Mutating a minibinder against bacterial PcaC

Target, PcaC: MNKDDIALKTSRTAKLYFNGVRDEDKPYNLWRTFDKDLAKEMSLYITGQFYSREKIPHTTRQLVTVAALTAISKPEELKLHIHAALNVGCSKEDIAEVIFQTSIYAGVPAANTALKVLKTVLEERNEQNEI

Starting binder: QTFEEALEELRRRVEEAVERARREGNPEADRIEEELERVLRRIAENHHGDDDDDIGAKWFALDLIVDTDLSSAAILAIIRDLQ

All structures and binding outcomes here come from computation, not from measurement.

Round 1. Problem: Binder Phe60, in helix 3, rests against target Thr10, Ala14, Tyr28 and Ser43. What does p.Phe60Thr do? Solution: Predicted affinity decreases sharply, and the binder cannot be placed reliably. Threonine is probably too small to replace the aromatic ring. The starting design remains the incumbent, the best so far, which only an improvement can replace.

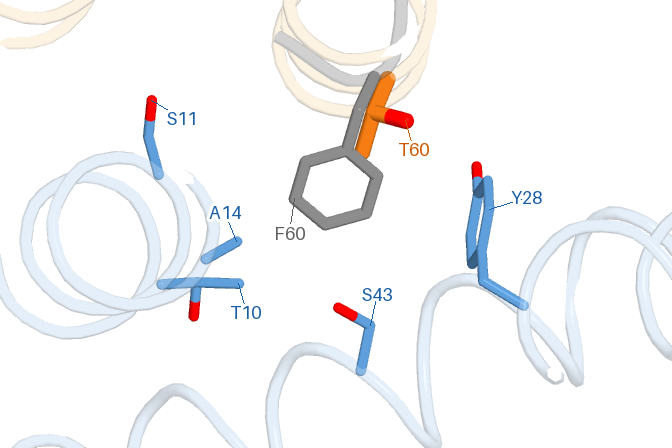
Binder p.Phe60Thr near target Thr10, Ala14, Tyr28 and Ser43, with the old side chain gray, the new one orange and target residues blue. The close-ups each come from a single predicted structure, whose polar contacts are dashed; some don't hold up in repeat predictions, and the text doesn't count them.

Round 2. Problem: Binder Arg80, in helix 4, has no consistent contact with the target. Does p.Arg80Gly matter? Solution: Predicted affinity is essentially unchanged, so the incumbent stays. Glycine makes no lasting contact either, and a new backbone hydrogen bond between binder Asp81 and target Lys15 brings no evident benefit.

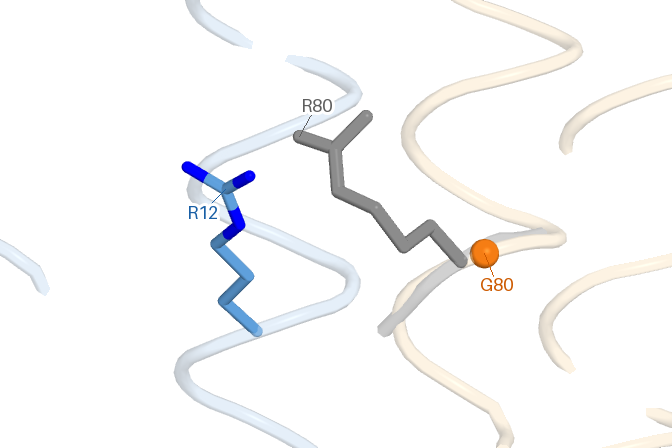
Binder p.Arg80Gly with target Arg12.

Round 3. Problem: How does p.Phe60Met fare in place of the ring touching target Thr10, Ala14, Tyr28 and Ser43? Solution: It is expected to hurt. Methionine keeps only Ala14 and Tyr28, and binder Ala77 loses target Leu8. A flexible hydrophobic chain seems to fill this broad site only partly.

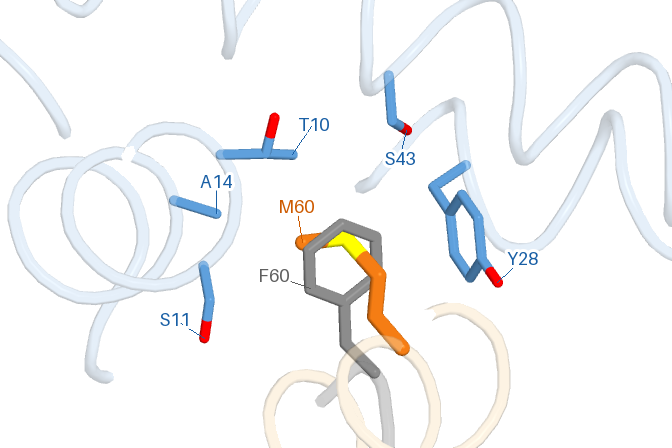
Binder p.Phe60Met among target Thr10, Ala14, Tyr28 and Ser43.

Round 4. Problem: Binder Arg13, in helix 1, lies near target Arg32 and Lys36, which share its positive charge. What follows from p.Arg13Lys? Solution: Predicted affinity holds steady, and arginine stays. Lysine is clear of Arg32 but still near Lys36, so some repulsion probably persists.

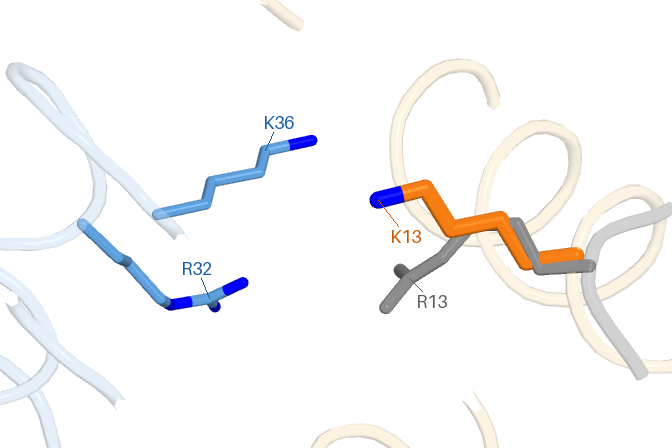
Binder p.Arg13Lys with target Arg32 and Lys36.

Round 5. Problem: Binder Leu64, in helix 3, nestles against target Thr10, Ser11 and Leu44. What is the effect of p.Leu64Asp? Solution: The mutant is expected to be a far weaker binder. No dependable bound arrangement emerges, likely because burying a charge in leucine's place is costly.

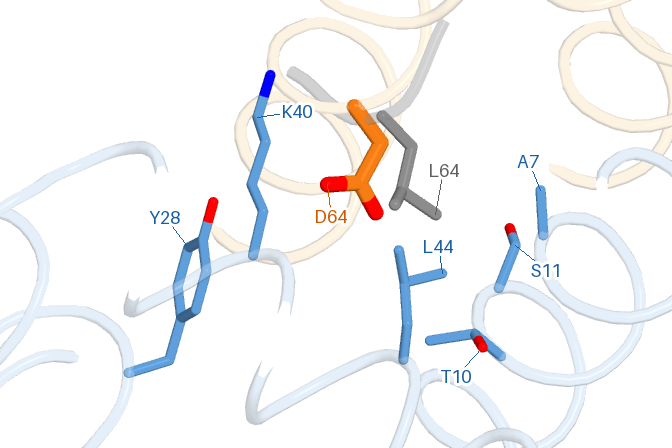
Binder p.Leu64Asp near target Thr10, Ser11 and Leu44.

Round 6. Problem: Ser71, in a binder loop, hydrogen-bonds to target Asp4 through both backbone and side chain. What happens with p.Ser71Arg? Solution: It is expected to reduce affinity greatly. Arginine keeps the backbone bond, but its side chain merely leans on Asp4, forming no salt bridge. A short, well-placed hydroxyl apparently suits this acid better than a long, positive chain.

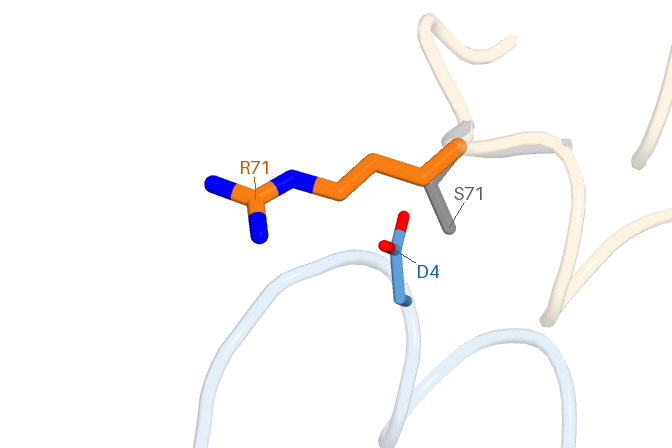
Binder p.Ser71Arg beside target Asp4.

Round 7. Problem: What does p.Leu64Thr do where the binder's leucine meets target Thr10, Ser11 and Leu44? Solution: Predicted affinity decreases. Threonine instead touches target Ala7 and hydrogen-bonds to target Lys40, which loses its backbone bond with binder Asp67. The polar contact seemingly cannot repay the lost hydrophobic packing.

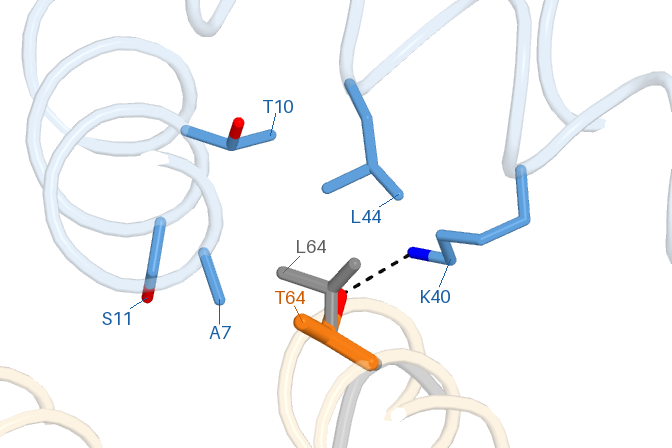
Binder p.Leu64Thr with target Ala7, Thr10, Ser11, Lys40 and Leu44.

Round 8. Problem: Binder Gly56, in helix 3, only grazes target Asp23 and Lys26. How does p.Gly56Asn compare? Solution: This mutation is expected to hurt. Asparagine hydrogen-bonds to Asp23, but binder Asp67 now lies near target Asp37, and repulsion between those acids may outweigh the gain.

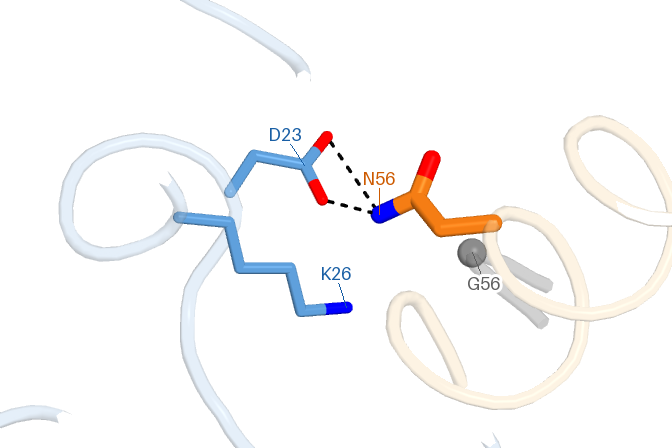
Binder p.Gly56Asn near target Asp23 and Lys26.

Round 9. Problem: Binder Ile78, in helix 4, sits against target Ala7, Leu8 and Ser11. What comes of p.Ile78Glu? Solution: A weaker binder is expected. Glutamate gains a hydrogen bond to Ser11 and a salt bridge with target Arg12, but leaves Ala7. The binder shifts, and its Asp63 loses a salt bridge with target Arg32. Satisfying the new charge may pull the interface out of register.

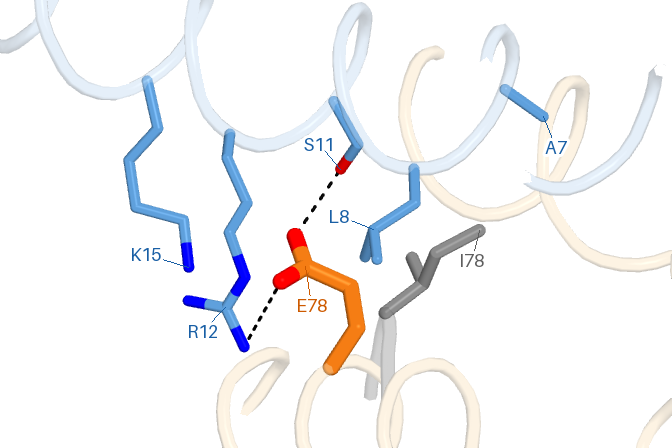
Binder p.Ile78Glu with target Ala7, Leu8, Ser11 and Arg12.

Round 10. Problem: Binder loop residue Asp69 brushes target Lys3 and Asp4. Does p.Asp69Gln change anything? Solution: Predicted affinity stays about level, and the incumbent is retained. Gln69 forms a backbone hydrogen bond with Lys3, perhaps too exposed to water to add much.

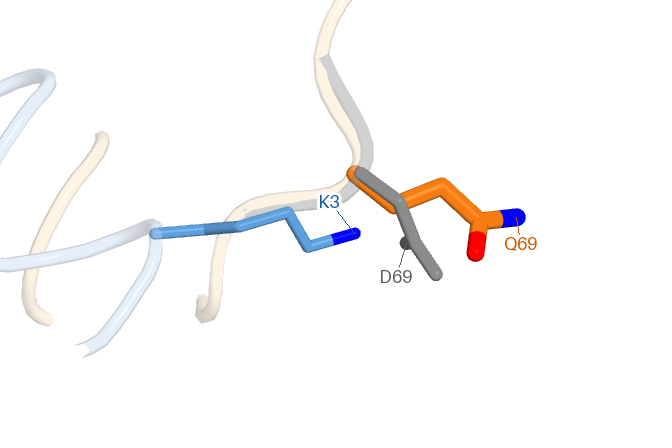
Binder p.Asp69Gln beside target Lys3.

Round 11. Problem: How does p.Ile78Ser fare at the isoleucine's site against target Ala7, Leu8 and Ser11? Solution: It is expected to hurt badly, and the modelled placement becomes uncertain. Small, polar serine presumably leaves this largely nonpolar patch uncovered.

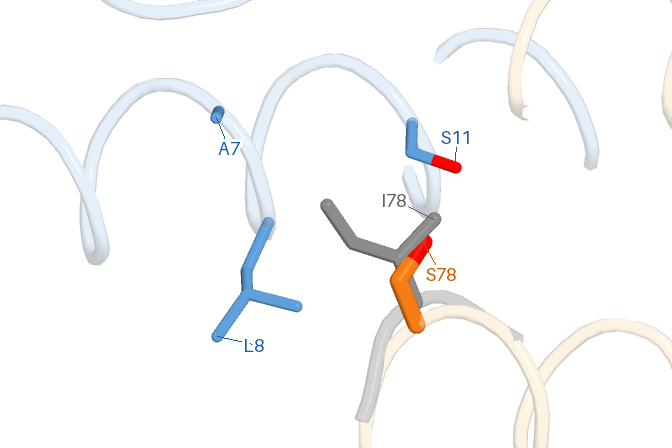
Binder p.Ile78Ser near target Ala7, Leu8 and Ser11.

Round 12. Problem: Binder Asp81, in helix 4, lies against target Arg12 in a salt bridge. What does p.Asp81Trp bring? Solution: It is expected to reduce affinity. Tryptophan contacts target Arg12 and Lys15, but the added surface probably cannot replace the charge pairing.

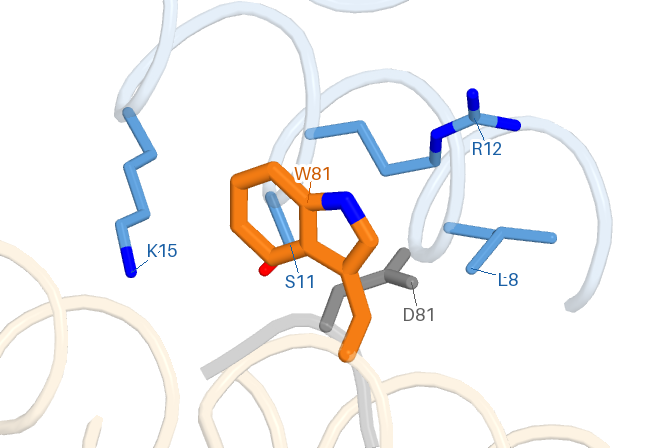
Binder p.Asp81Trp with target Arg12 and Lys15.

Round 13. Problem: Thr68, in a binder loop, touches target Lys3. What results from p.Thr68Tyr? Solution: Predicted affinity decreases, although tyrosine also reaches target Lys40 and Leu44 and hydrogen-bonds to target Glu41. Binder Asp67 trades its backbone bond to Lys40 for a salt bridge and approaches target Asp37. Disturbing this neighbor may cost more than the ring adds.

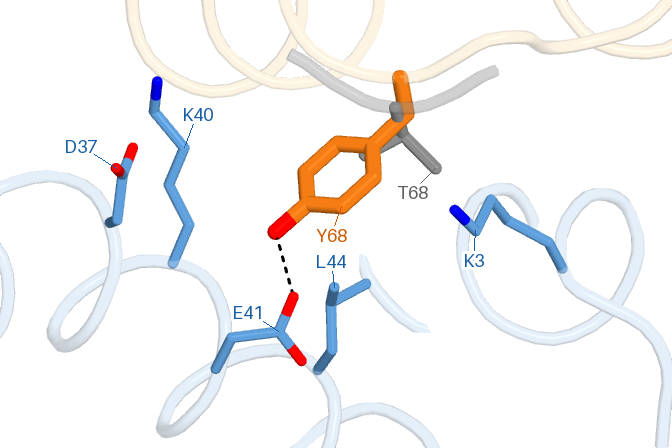
Binder p.Thr68Tyr among target Lys3, Lys40, Glu41 and Leu44.

Round 14. Problem: Binder Ala61, in helix 3, scarcely reaches target Ser11. How does p.Ala61Tyr perform? Solution: The mutant is expected to be a weaker binder. Tyrosine presses on Ser11 and hydrogen-bonds to the backbone of target Lys15. Helix 3 gains other contacts, while binder Ala77 loses target Leu8, suggesting that the bulk alters how the helices settle.

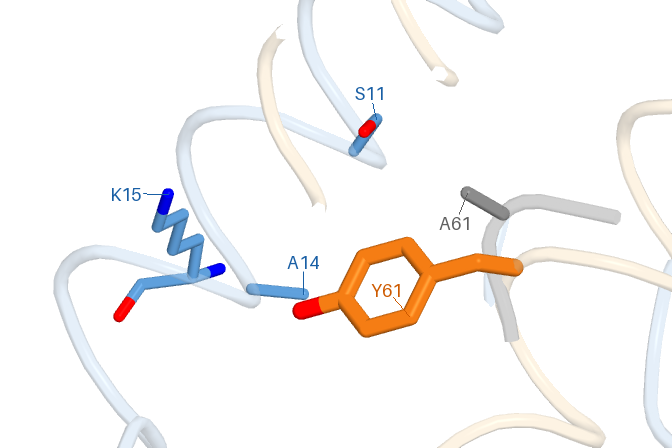
Binder p.Ala61Tyr near target Ser11, Ala14 and Lys15.

Round 15. Problem: What happens when p.Ile78Gln replaces the isoleucine facing target Ala7, Leu8 and Ser11 with a neutral amide? Solution: Predicted affinity decreases steeply, with no trustworthy model of the complex. Together with glutamate and serine, this points to a need for hydrophobic bulk here.

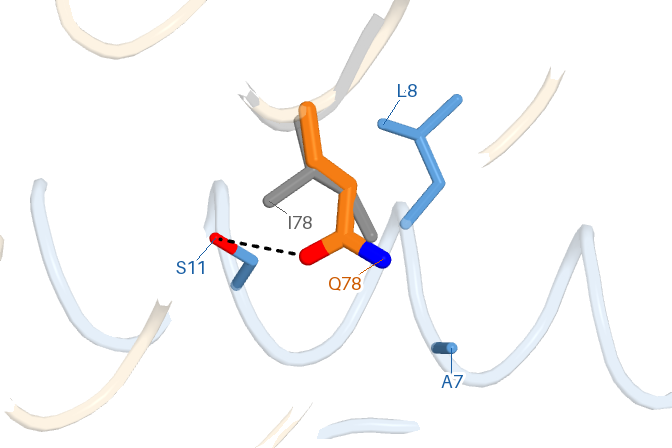
Binder p.Ile78Gln with target Ala7, Leu8 and Ser11.

Round 16. Problem: Binder Arg42, in helix 2, makes no sustained contact with the target. What does p.Arg42Gln do? Solution: It is expected to enhance affinity, and the mutant becomes the incumbent. Glutamine does not engage the target either, so the contacts leave this gain unexplained.

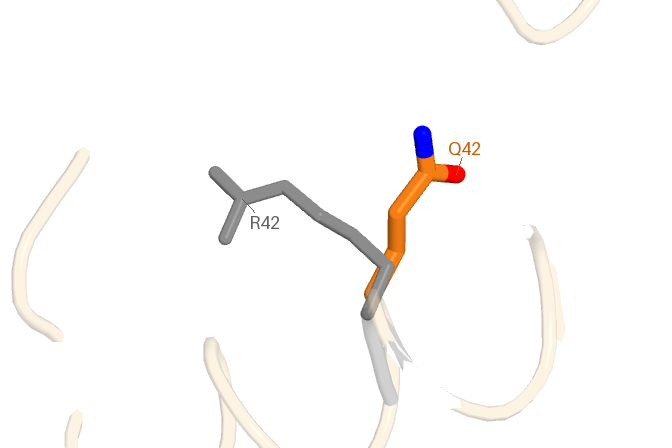
Binder p.Arg42Gln, with no target residue near enough to show.

Round 17. Problem: Binder Asp63, in helix 3, hydrogen-bonds to target Tyr28 and forms a salt bridge with target Arg32. What does adding p.Asp63Asn do? Solution: It is expected to help, and joins p.Arg42Gln in the incumbent. Asparagine gives up Tyr28 but lies against Arg32 and hydrogen-bonds to it, while binder Asp67 takes over the salt bridge. A neutral amide may ease the crowding of negative charge on this helix.

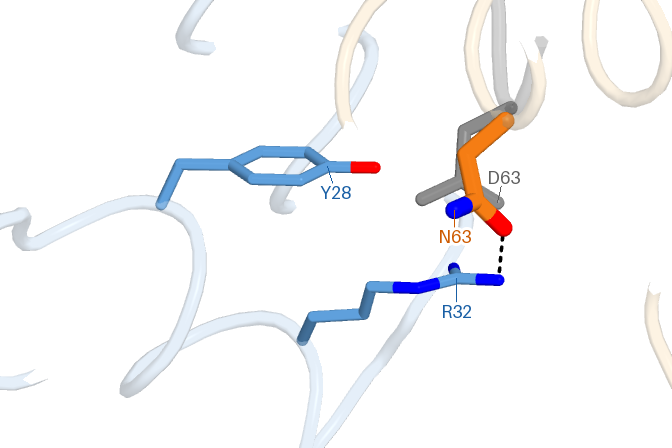
Binder p.Asp63Asn beside target Tyr28 and Arg32.

Round 18. Problem: Binder loop residue Asp53 touches target Asn19 and Gly20, hydrogen-bonding to the former. What follows from p.Asp53Ala? Solution: Expected affinity is much the same, so the mutation is not kept. Alanine loses those contacts, which suggests they contribute little.

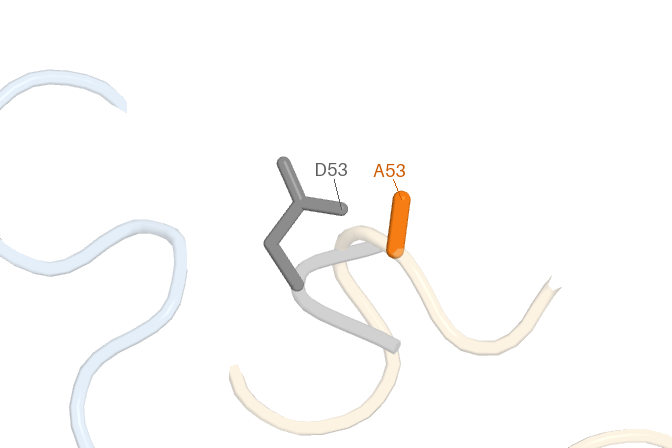
Binder p.Asp53Ala, with the old binder overlaid on the new pose and no target residue near enough to show.

Round 19. Problem: Binder Ala57, in helix 3, contacts target Lys15. How does p.Ala57His compare with the incumbent? Solution: Predicted affinity increases, and the mutation is kept. Histidine fits against target Ser11, Ala14 and Lys15, hydrogen-bonding to both the backbone and side chain of Ser11. Its ring probably fills spare room while satisfying polar groups.

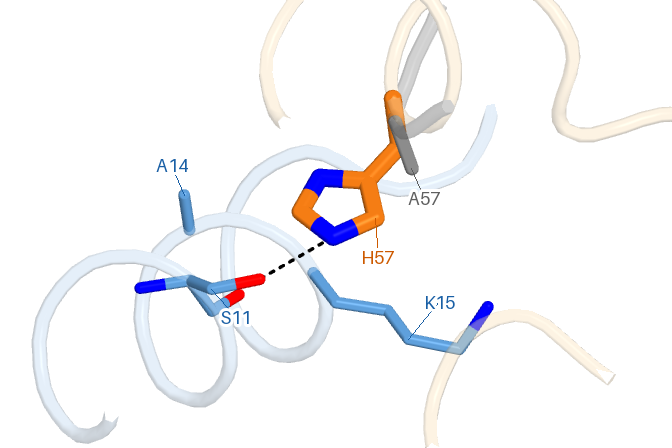
Binder p.Ala57His with target Ser11, Ala14 and Lys15.

The best design carries p.Arg42Gln, p.Asp63Asn and p.Ala57His. Its interface is modelled with confidence, and it is expected to be a far stronger binder than the starting design.

Final binder: QTFEEALEELRRRVEEAVERARREGNPEADRIEEELERVLRQIAENHHGDDDDDIGHKWFALNLIVDTDLSSAAILAIIRDLQ

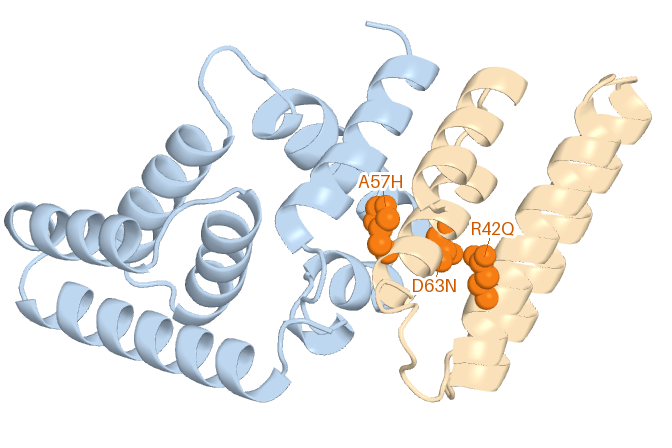
The final complex, with the target pale blue, the binder pale orange and the mutated side chains as orange spheres.

Against PcaC, the predictions favor a hydrophobic core on binder helices 3 and 4: aromatic Phe60 against target Thr10, Ala14, Tyr28 and Ser43, aliphatic Leu64 against target Ala7, Thr10 and Leu44, and Ile78 against target Ala7, Leu8 and Ser11. Around it, they favor well-fitted polar partners: binder Ser71 for target Asp4, binder Asp81 for target Arg12, binder His57 for target Ser11, and neutral binder Asn63 for target Arg32. The final model also pairs binder Asp54 with target Lys15, and binder Asp67 with target Lys40 rather than Arg32. Glutamine is preferred at binder position 42, for no visible reason.

The predictions disfavor shrinking the core side chains or making them polar, replacing binder Gly56 with asparagine, and placing bulky residues at binder positions 61, 68, 71 or 81, even where these add contacts.